# Mutating a nanobody against a Methanobacterium protein

The starting design is a 124-residue nanobody, modelled against a dinitrogenase iron-molybdenum cofactor biosynthesis domain-containing protein from Methanobacterium. It sits with CDR2 and CDR3 over a target helix and its neighbouring loops.

Target sequence: MGDDQIKNILFPTEDEMGLNSPICPHFGKTPYLTLLKVEDDIIMDLKVFETQGRHAGGHATAAEVVLINDGDVVICGNLGGKAVEILGNGGVQVFSGANGTVSQAFHQWKNEDLKPGSLEPCTEGHH

Starting nanobody: QVQLQESGGGLEQAGDSLRLSCAASGLTLSDYSMGWFRQAPGKEREFVAYIRWSRDKTYYTNSVKGRFTISRDNAKNTVYLQMNSLKPEDTAVYYCARKDRDEPVADLEQFSYWGQGTQVTVSS

Predicted starting complex, target first:
């Protein structure tokens, strides 16, 4: 299936306010994930998930929630090595350095103003 | 109506291999992400493996990584769980489940349709 028609793009967010939600700076501690379903850079749908589900044998991490919702792209501020590993194994493309709201971060991504997440974090101060 | 049916369970010894099958009727599986789950006696159902409808990307719970492989055969409308290096701890009823295409889920066990299960028993 061609992936250039529809993409599922996920953002760690501080609340449930959709496009106006602030990006949560720490992916692994995000209280919510906001999903944009995007076709040709047009937002076709928006959904919000609380990332702290009730325990039925274990909690899904934010990275795992991205995977089981068939995420293609994550746009975030910062994320840890465990999240990079989980998302990379699932074929999810990560972009870091986003700030502001979902709308603003989406715009940064469309304009190619964000770094691929495989360059984060800097262990010696450089990428 | 969607019907999922697991098969291939049985009694095995530790170290053996077993392949479970999950067949569907009433729809194609190629359009849906699928999961395998298991429930041992007296325990809660737990996630085992997941396969994405596009690109066949997979994810596994830690206790089965490197031993179990989820796959699909679209021509046979079937999803498989290949279980190698079986351990007594793998003893459980195994269920396949289908995620709805557009239904968001917040937990690994929030799937829409479930099979009836197949028993796998592993003795030492």
């Amino acid at each position: 299936m061609g992936d250039d028609q529809i993409k599922n793009i996920l953002f760690p967010t501080e609340d449930e306010m959709g496009l106006n939600s602030p990006i949560c700076p720490h992916f692994g501690k995000t209280p919510y994930l906001t999903l944009l379903k995007v076709e040709d850079d047009i937002i076709m749908d928006l959904k919000v998930f609380e990332t702290q589900g009730r325990h039925a044998g274990g909690h899904a991490t934010a990275a795992e929630v991205v995977l089981i919702n068939d995420g293609d792209v994550v746009i975030c501020g910062n994320l840890g090595g465990k999240a990079v590993e989980i998302l990379g194994n699932g074929g999810v493309q990560v972009f870091s350095g986003a700030n502001g709201t979902v709308s603003q971060a989406f715009h940064q991504w469309k304009n190619e103003d964000l770094k691929p997440g495989s360059l984060e974090p800097c262990t010696e101060g450089h990428h | 109506q969607v019907q999922l049916q697991e098969s291939g369970g049985g009694l095995e010894q530790a170290g053996d291999s077993l392949r479970l099958s999950c067949a569907a009727s009433g729809l194609t599986l190629s359009d849906y992400s699928m999961g395998w789950f298991r429930q041992a006696p007296g325990k809660e159902r737990e996630f085992v493996a997941y396969i994405r409808w596009s690109r066949d990307k997979t994810y596994y719970t830690n206790s089965v990584k490197g031993r179990f492989t989820i796959s699909r055969d679209n021509a046979k409308n079937t999803v498989y769980l290949q279980m190698n290096s079986l351990k007594p701890e793998d003893t459980a009823v195994y269920y396949c489940a289908r995620k709805d295409r557009d239904e968001p889920v917040a937990d690994l066990e929030q799937f829409s349709y479930w099979g009836q299960g197949t028993q796998v028993t592993v003795s030492s």

Numbering runs sequentially along each chain, without an antibody scheme. Every structure here, and every gain, loss or tie in binding, is computed rather than measured.

The nanobody's Y50, K99, V105 and L108 gather around the target's helical I68. Just past the helix, target D70 is met by the binder's S33, Y50, R52 and K99, and R52 also forms a salt bridge with target D72. Each variant is compared with the parent, the best design so far.

## 1. K99N and D107P

Tighter or looser binding after K99N and D107P? Much looser, by prediction. The parent's K99 forms a salt bridge with target D70, while its D107 only grazes the target. Asparagine drops the charge and proline constrains CDR3, but the variant has no reliable pose to show which matters.

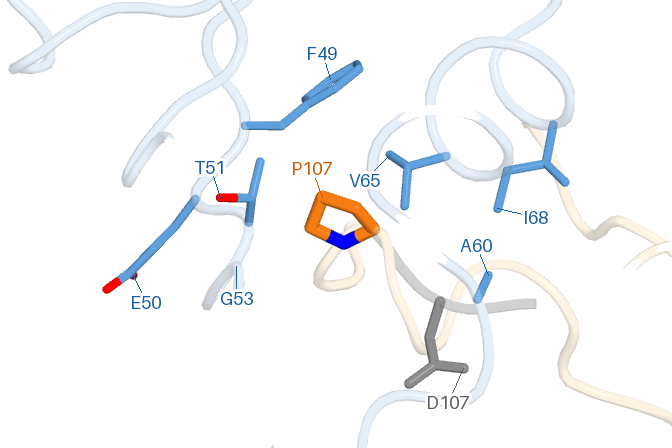
D107P near target A60, V65 and I68, with the old side chain gray, the new one orange and target residues blue. Here and below, any dashes link polar atoms that lie close in one sampled model; the text goes by what most predictions agree on, which may be fewer bonds.

## 2. D107A

On a budget that covers only improvements, does D107A qualify? It doesn't; predicted binding falls sharply, and the model cannot place the nanobody with confidence. The binder's D107 merely brushes target G58, A60 and I68, so its contacts don't explain the drop. Even so, this lone mutation shows that the position matters.

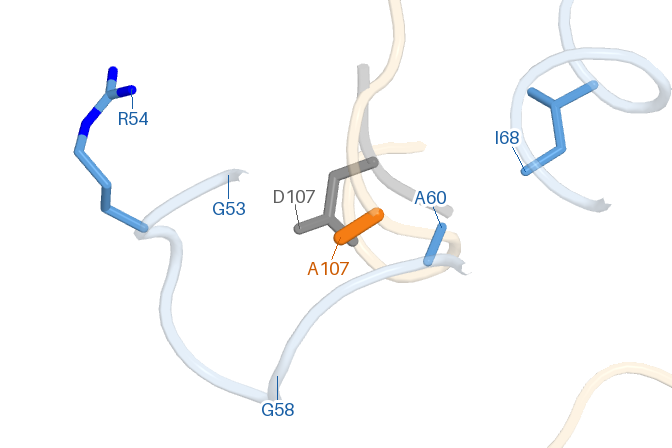
D107A beside target G58, A60 and I68.

## 3. R52T and Y59F

Do R52T and Y59F weaken or strengthen the association? They are predicted to weaken it, leaving the pose uncertain. Threonine cannot reproduce R52's salt bridge with target D72, and phenylalanine lacks the hydroxyl that Y59 offers target E64. Either loss could contribute.

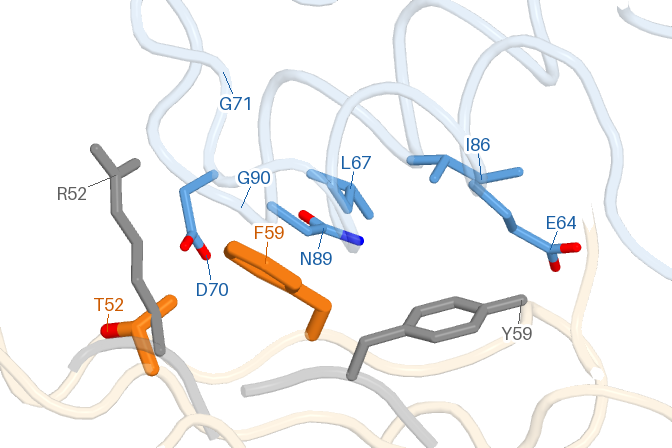
R52T and Y59F among target E64, L67, D70 and G71.

## 4. R52K and D107G

Would R52K with D107G improve, impair or maintain binding? Likely impair it, badly, and no dependable pose emerges. Lysine keeps the charge but lacks the branched tip with which R52 can hydrogen-bond to the backbone of target D70 and G71. Glycine, however, strips the already sensitive binder position 107, so lysine cannot be singled out.

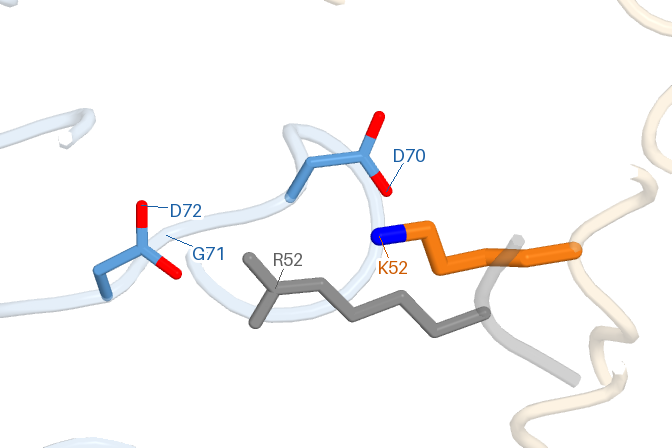
R52K beside target D70, G71 and D72.

## 5. Y59A and V105I

Is binding tighter or looser with Y59A and V105I? Looser, the model estimates, with the placement in doubt. Alanine removes the ring that lies against target E64, L67 and I86. Isoleucine adds bulk where V105 already meets target I68, so lost surface and crowding are both plausible causes.

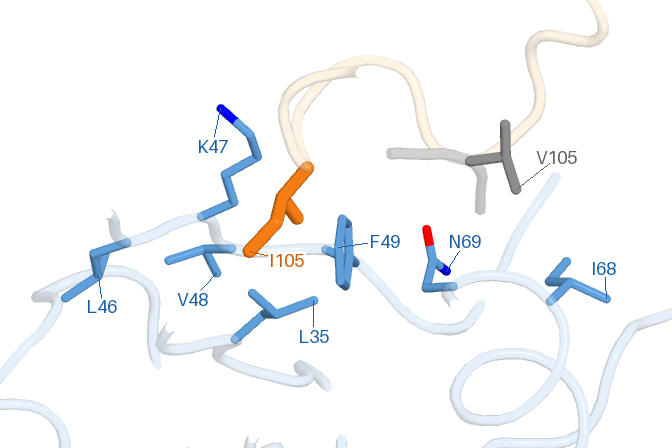
V105I, laid onto the parent's pose, near target F49, I68 and N69.

## 6. A106I

If only gains are worth paying for, does A106I make the cut? It doesn't; computed binding drops steeply. The binder's A106 sits in faint contact with target E50, A60 and V65. A branched side chain may not fit there or may reshape CDR3, though the pose is too uncertain to tell.

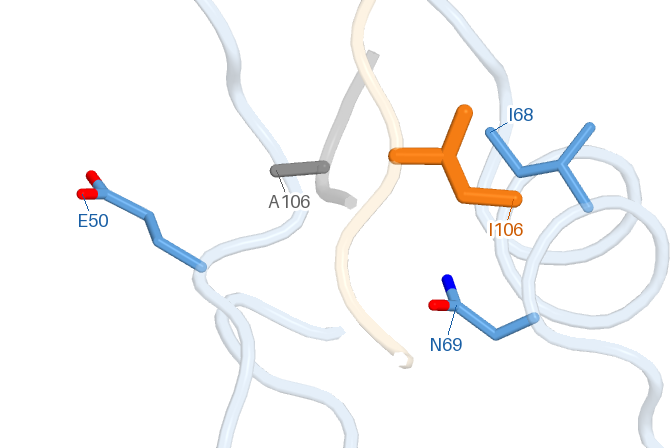
A106I, laid onto the parent's pose, near target E50, I68 and N69.

## 7. L108F

Does L108F weaken or strengthen the association? It strengthens it, in the model. Phenylalanine keeps leucine's contacts with target A60 and I68 and extends to E64. Next door, the binder's D107 gains hydrogen bonds to the backbone of target H59 and A60, suggesting that the broader ring helps seat CDR3. This variant becomes the parent.

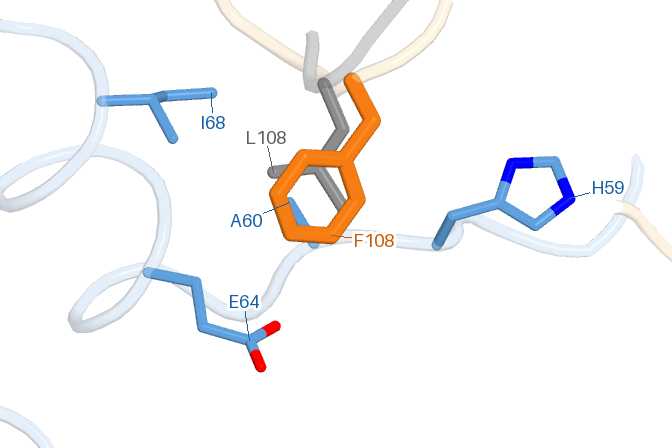
L108F among target H59, A60, E64 and I68.

## 8. S33D and D107E

Should S33D and D107E improve, impair or maintain binding? They likely impair it. The binder's E107 preserves the backbone hydrogen bonds, but in CDR1, S33's hydrogen bond to target D70 gives way to two negative charges close together. The binder's Y50 also loses its bond to D70. Repulsion is a reasonable suspect, though neither mutation is tested alone.

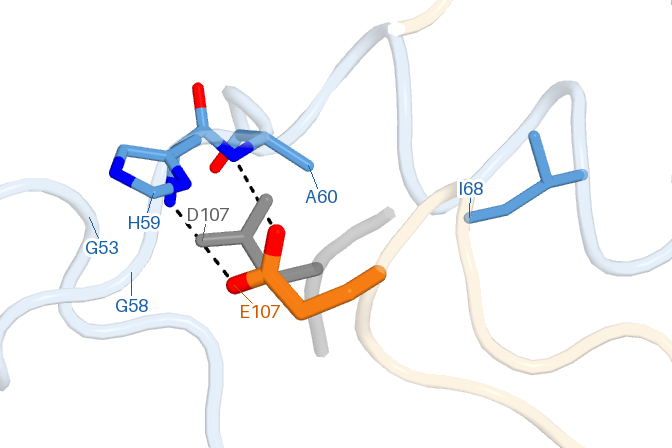
D107E beside target G58, H59 and A60.

## 9. D107N and F108L

Tighter or looser after D107N and F108L? Far looser, according to the prediction. The binder's N107 loses the bonds to the backbone of target H59 and A60, and the restored leucine touches G58 in place of A60, E64 and I68. New salt bridges, from binder K99 to target D70 and binder D102 to target K37, apparently cannot compensate.

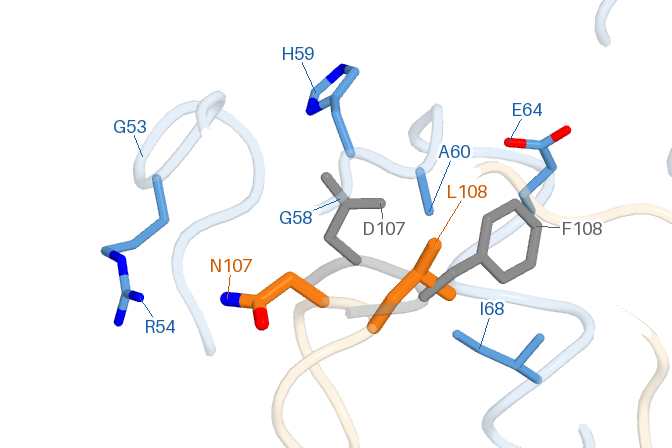
D107N and F108L near target G58, H59, A60, E64 and I68.

## 10. D107G and F111R

Do D107G and F111R earn a place on an improvements-only budget? They don't; expected binding plunges, and the pose becomes unreliable. Glycine has no side chain to bond with the target's H59–A60 backbone. Arginine puts a charge where F111 rests against the greasy target I68. Both changes could be costly.

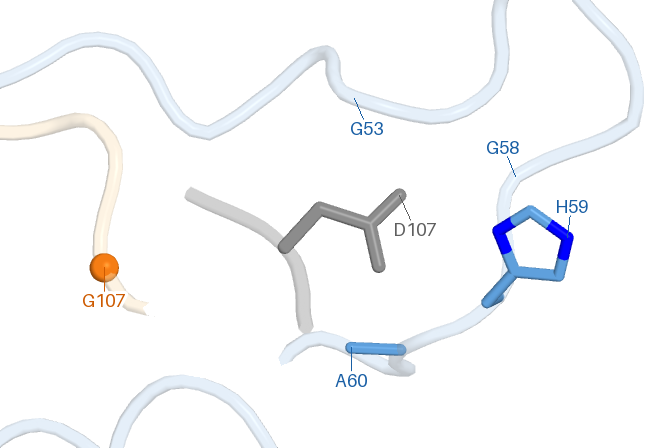
D107G, laid onto the parent's pose, beside target G58, H59 and A60.

## 11. Y50G and D102E

Do Y50G and D102E weaken or strengthen the association? The model says they weaken it. Y50 covers target I68 and hydrogen-bonds to its backbone and to D70, whereas glycine makes no lasting contact. Binder position 102 only skims target K47 before and after, so the missing tyrosine seems the likelier cause, even with the binder's W53 now reaching D70.

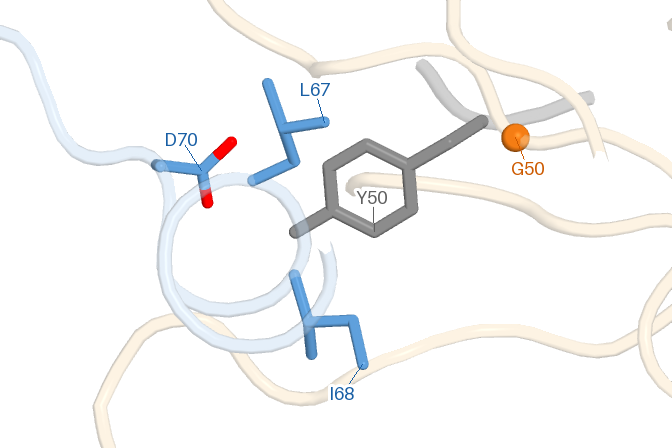
Y50G beside target L67, I68 and D70.

## 12. V105T and F108P

Will V105T and F108P improve, impair or maintain binding? Likely impair it, severely. Threonine keeps the backbone hydrogen bond to target N69 but loses contact with I68, and proline retains only target A60. The binder's D107 also loses its hydrogen bonds. Together the mutations seem to undo CDR3's hold on the helix and adjoining loop.

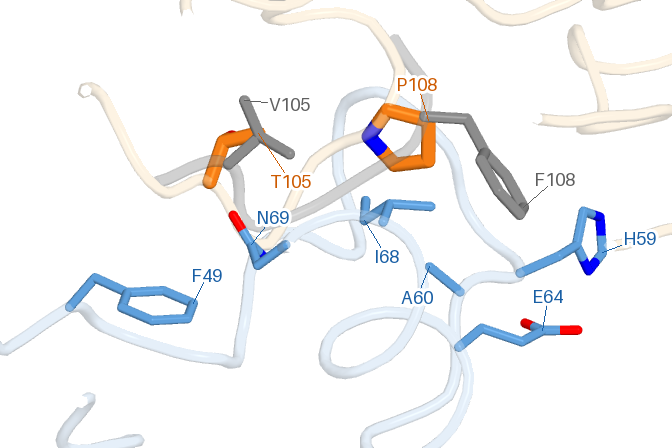
V105T and F108P near target A60, E64, I68 and N69.

## 13. R55K and Y59L

Tighter or looser with R55K and Y59L? Tighter, as modelled. In the current parent, R55 contacts target D4 and D72; lysine keeps the D72 salt bridge and trades D4 for D3. Y59 now lies against target L67 and G90, while leucine meets E64 and L67, perhaps fitting the helix better. The credit cannot be divided, and both mutations carry forward.

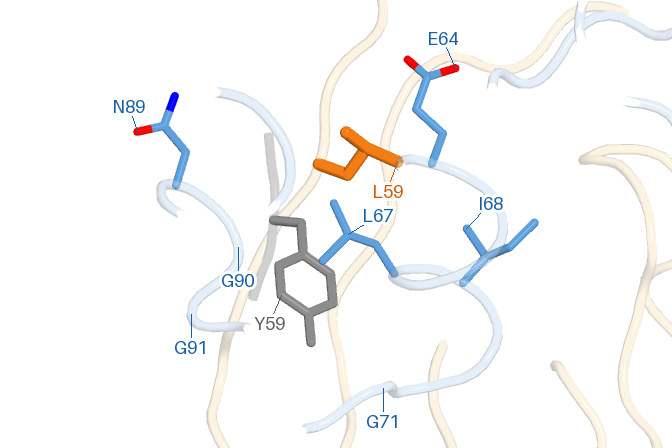
Y59L near target E64, L67 and G90.

## 14. D107S and F111Y

With room only for improvements, do D107S and F111Y qualify? They don't; predicted binding is far lower, with no trustworthy pose. Serine shortens and neutralizes the side chain that bonds to the target's H59–A60 backbone. Tyrosine adds a hydroxyl to the ring touching target I68, where it might be awkward to bury.

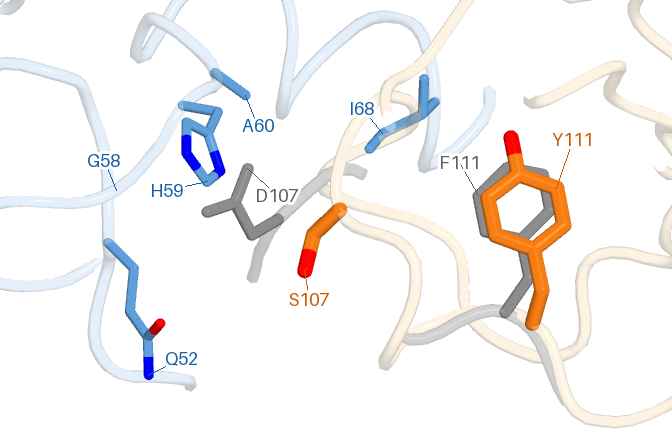
D107S and F111Y, laid onto the parent's pose, near target H59, A60 and I68.

## 15. L59R and D107S

Do L59R and D107S weaken or strengthen the association? Neither, by prediction, so the parent stays. Here serine keeps the bonds to the target's H59–A60 backbone, so aspartate is not the only way to make them. Arginine bonds to the backbone of target L67, G71 and G90, but the binder's S33 and R52 lose hydrogen bonds around target D70. Gains and losses may cancel.

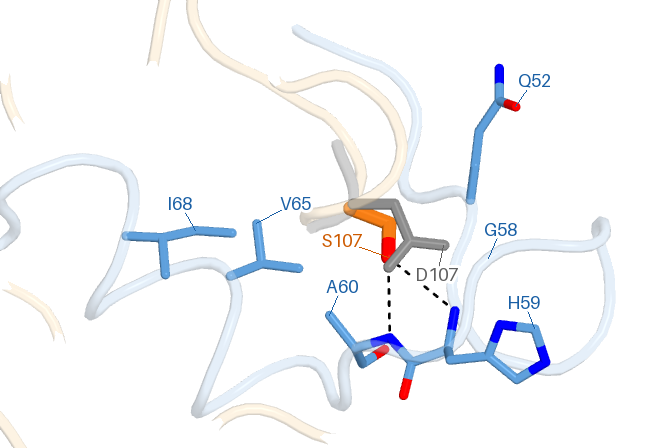
D107S beside target G58, H59 and A60.

## 16. K99R

Does K99R improve, impair or maintain binding? It likely maintains it. The parent's K99 touches target I68 and N69 but no longer pairs with D70. Arginine restores that salt bridge and hydrogen-bonds to I68's backbone, while the binder's D107 loses contact with target G58. The added bonds bring no clear gain, and the parent is unchanged.

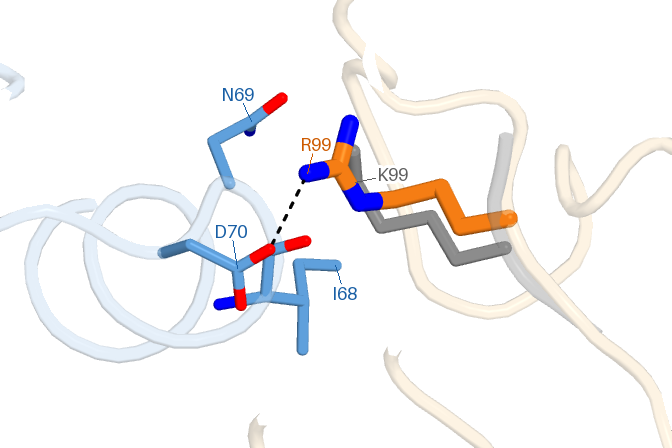
K99R beside target I68, N69 and D70.

## 17. K57N and K99R

Tighter or looser after K57N and K99R? Tighter, the prediction says. The binder's K57 simply leans on target G91, whereas the shorter asparagine nestles against G90 and hydrogen-bonds to its backbone. R99 again pairs with target D70. Since K99R alone is neutral, K57N appears to make the difference, by itself or with arginine's help. Both join the parent.

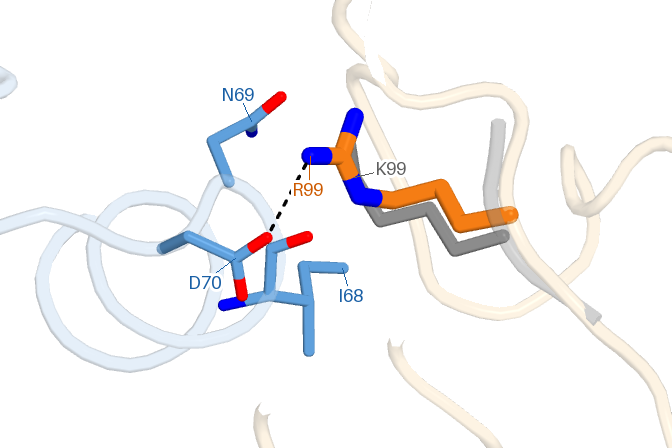
K99R, made together with K57N, beside target I68, N69 and D70.

## 18. Y50L and R52S

Are Y50L and R52S worth a slot reserved for improvements? They aren't; computed binding falls a long way. Leucine still touches target I68 but cannot make tyrosine's hydrogen bonds. Serine bonds to target D70 but loses the D72 salt bridge. The nanobody shifts, and its S33 and N57 lose their hydrogen bonds, suggesting that the original pair helps position the whole interface.

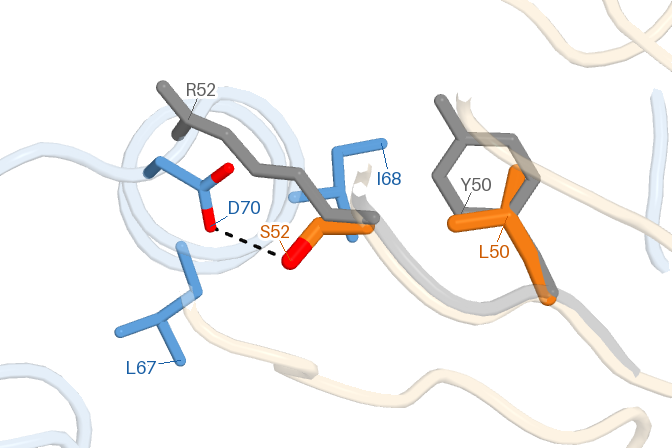
Y50L and R52S near target L67, I68 and D70, with the old binder laid onto the new pose.

## What this target wants

The best design is variant 17, carrying R55K, K57N, Y59L, K99R and L108F. It is predicted to bind far better than the start, with a confidently modelled interface.

Final nanobody: QVQLQESGGGLEQAGDSLRLSCAASGLTLSDYSMGWFRQAPGKEREFVAYIRWSKDNTLYTNSVKGRFTISRDNAKNTVYLQMNSLKPEDTAVYYCARRDRDEPVADFEQFSYWGQGTQVTVSS

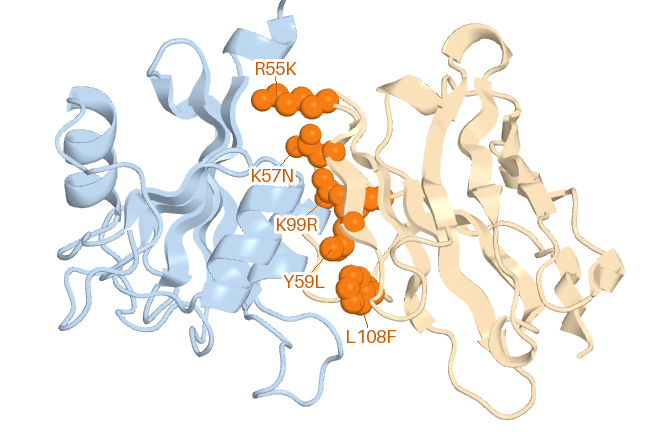
The final complex, with the target pale blue, the binder pale orange and the side chains that differ from the start as orange spheres.

The predictions favor hydrophobic cover for the target's helix: binder V105 and F108 around I68, and L59 against E64 and L67, with Y50 both covering I68 and hydrogen-bonding. For the acidic target D70 and D72, they favor donors and positive charges: binder S33, R52, K55 and R99. Several of these preferences rest on paired mutations and remain tentative.

The target's loops offer exposed backbone, which suits short polar side chains: binder N57 at G90, and D107 at H59 and A60. Aspartate is the safest choice at 107, although serine is tolerated alongside L59R.

The models argue against alanine at binder position 107 and isoleucine in place of A106, each very costly alone. With less certainty, they discourage an acid facing target D70, shrinking the binder's Y50 or R52, and giving up hydrophobic contact with target I68.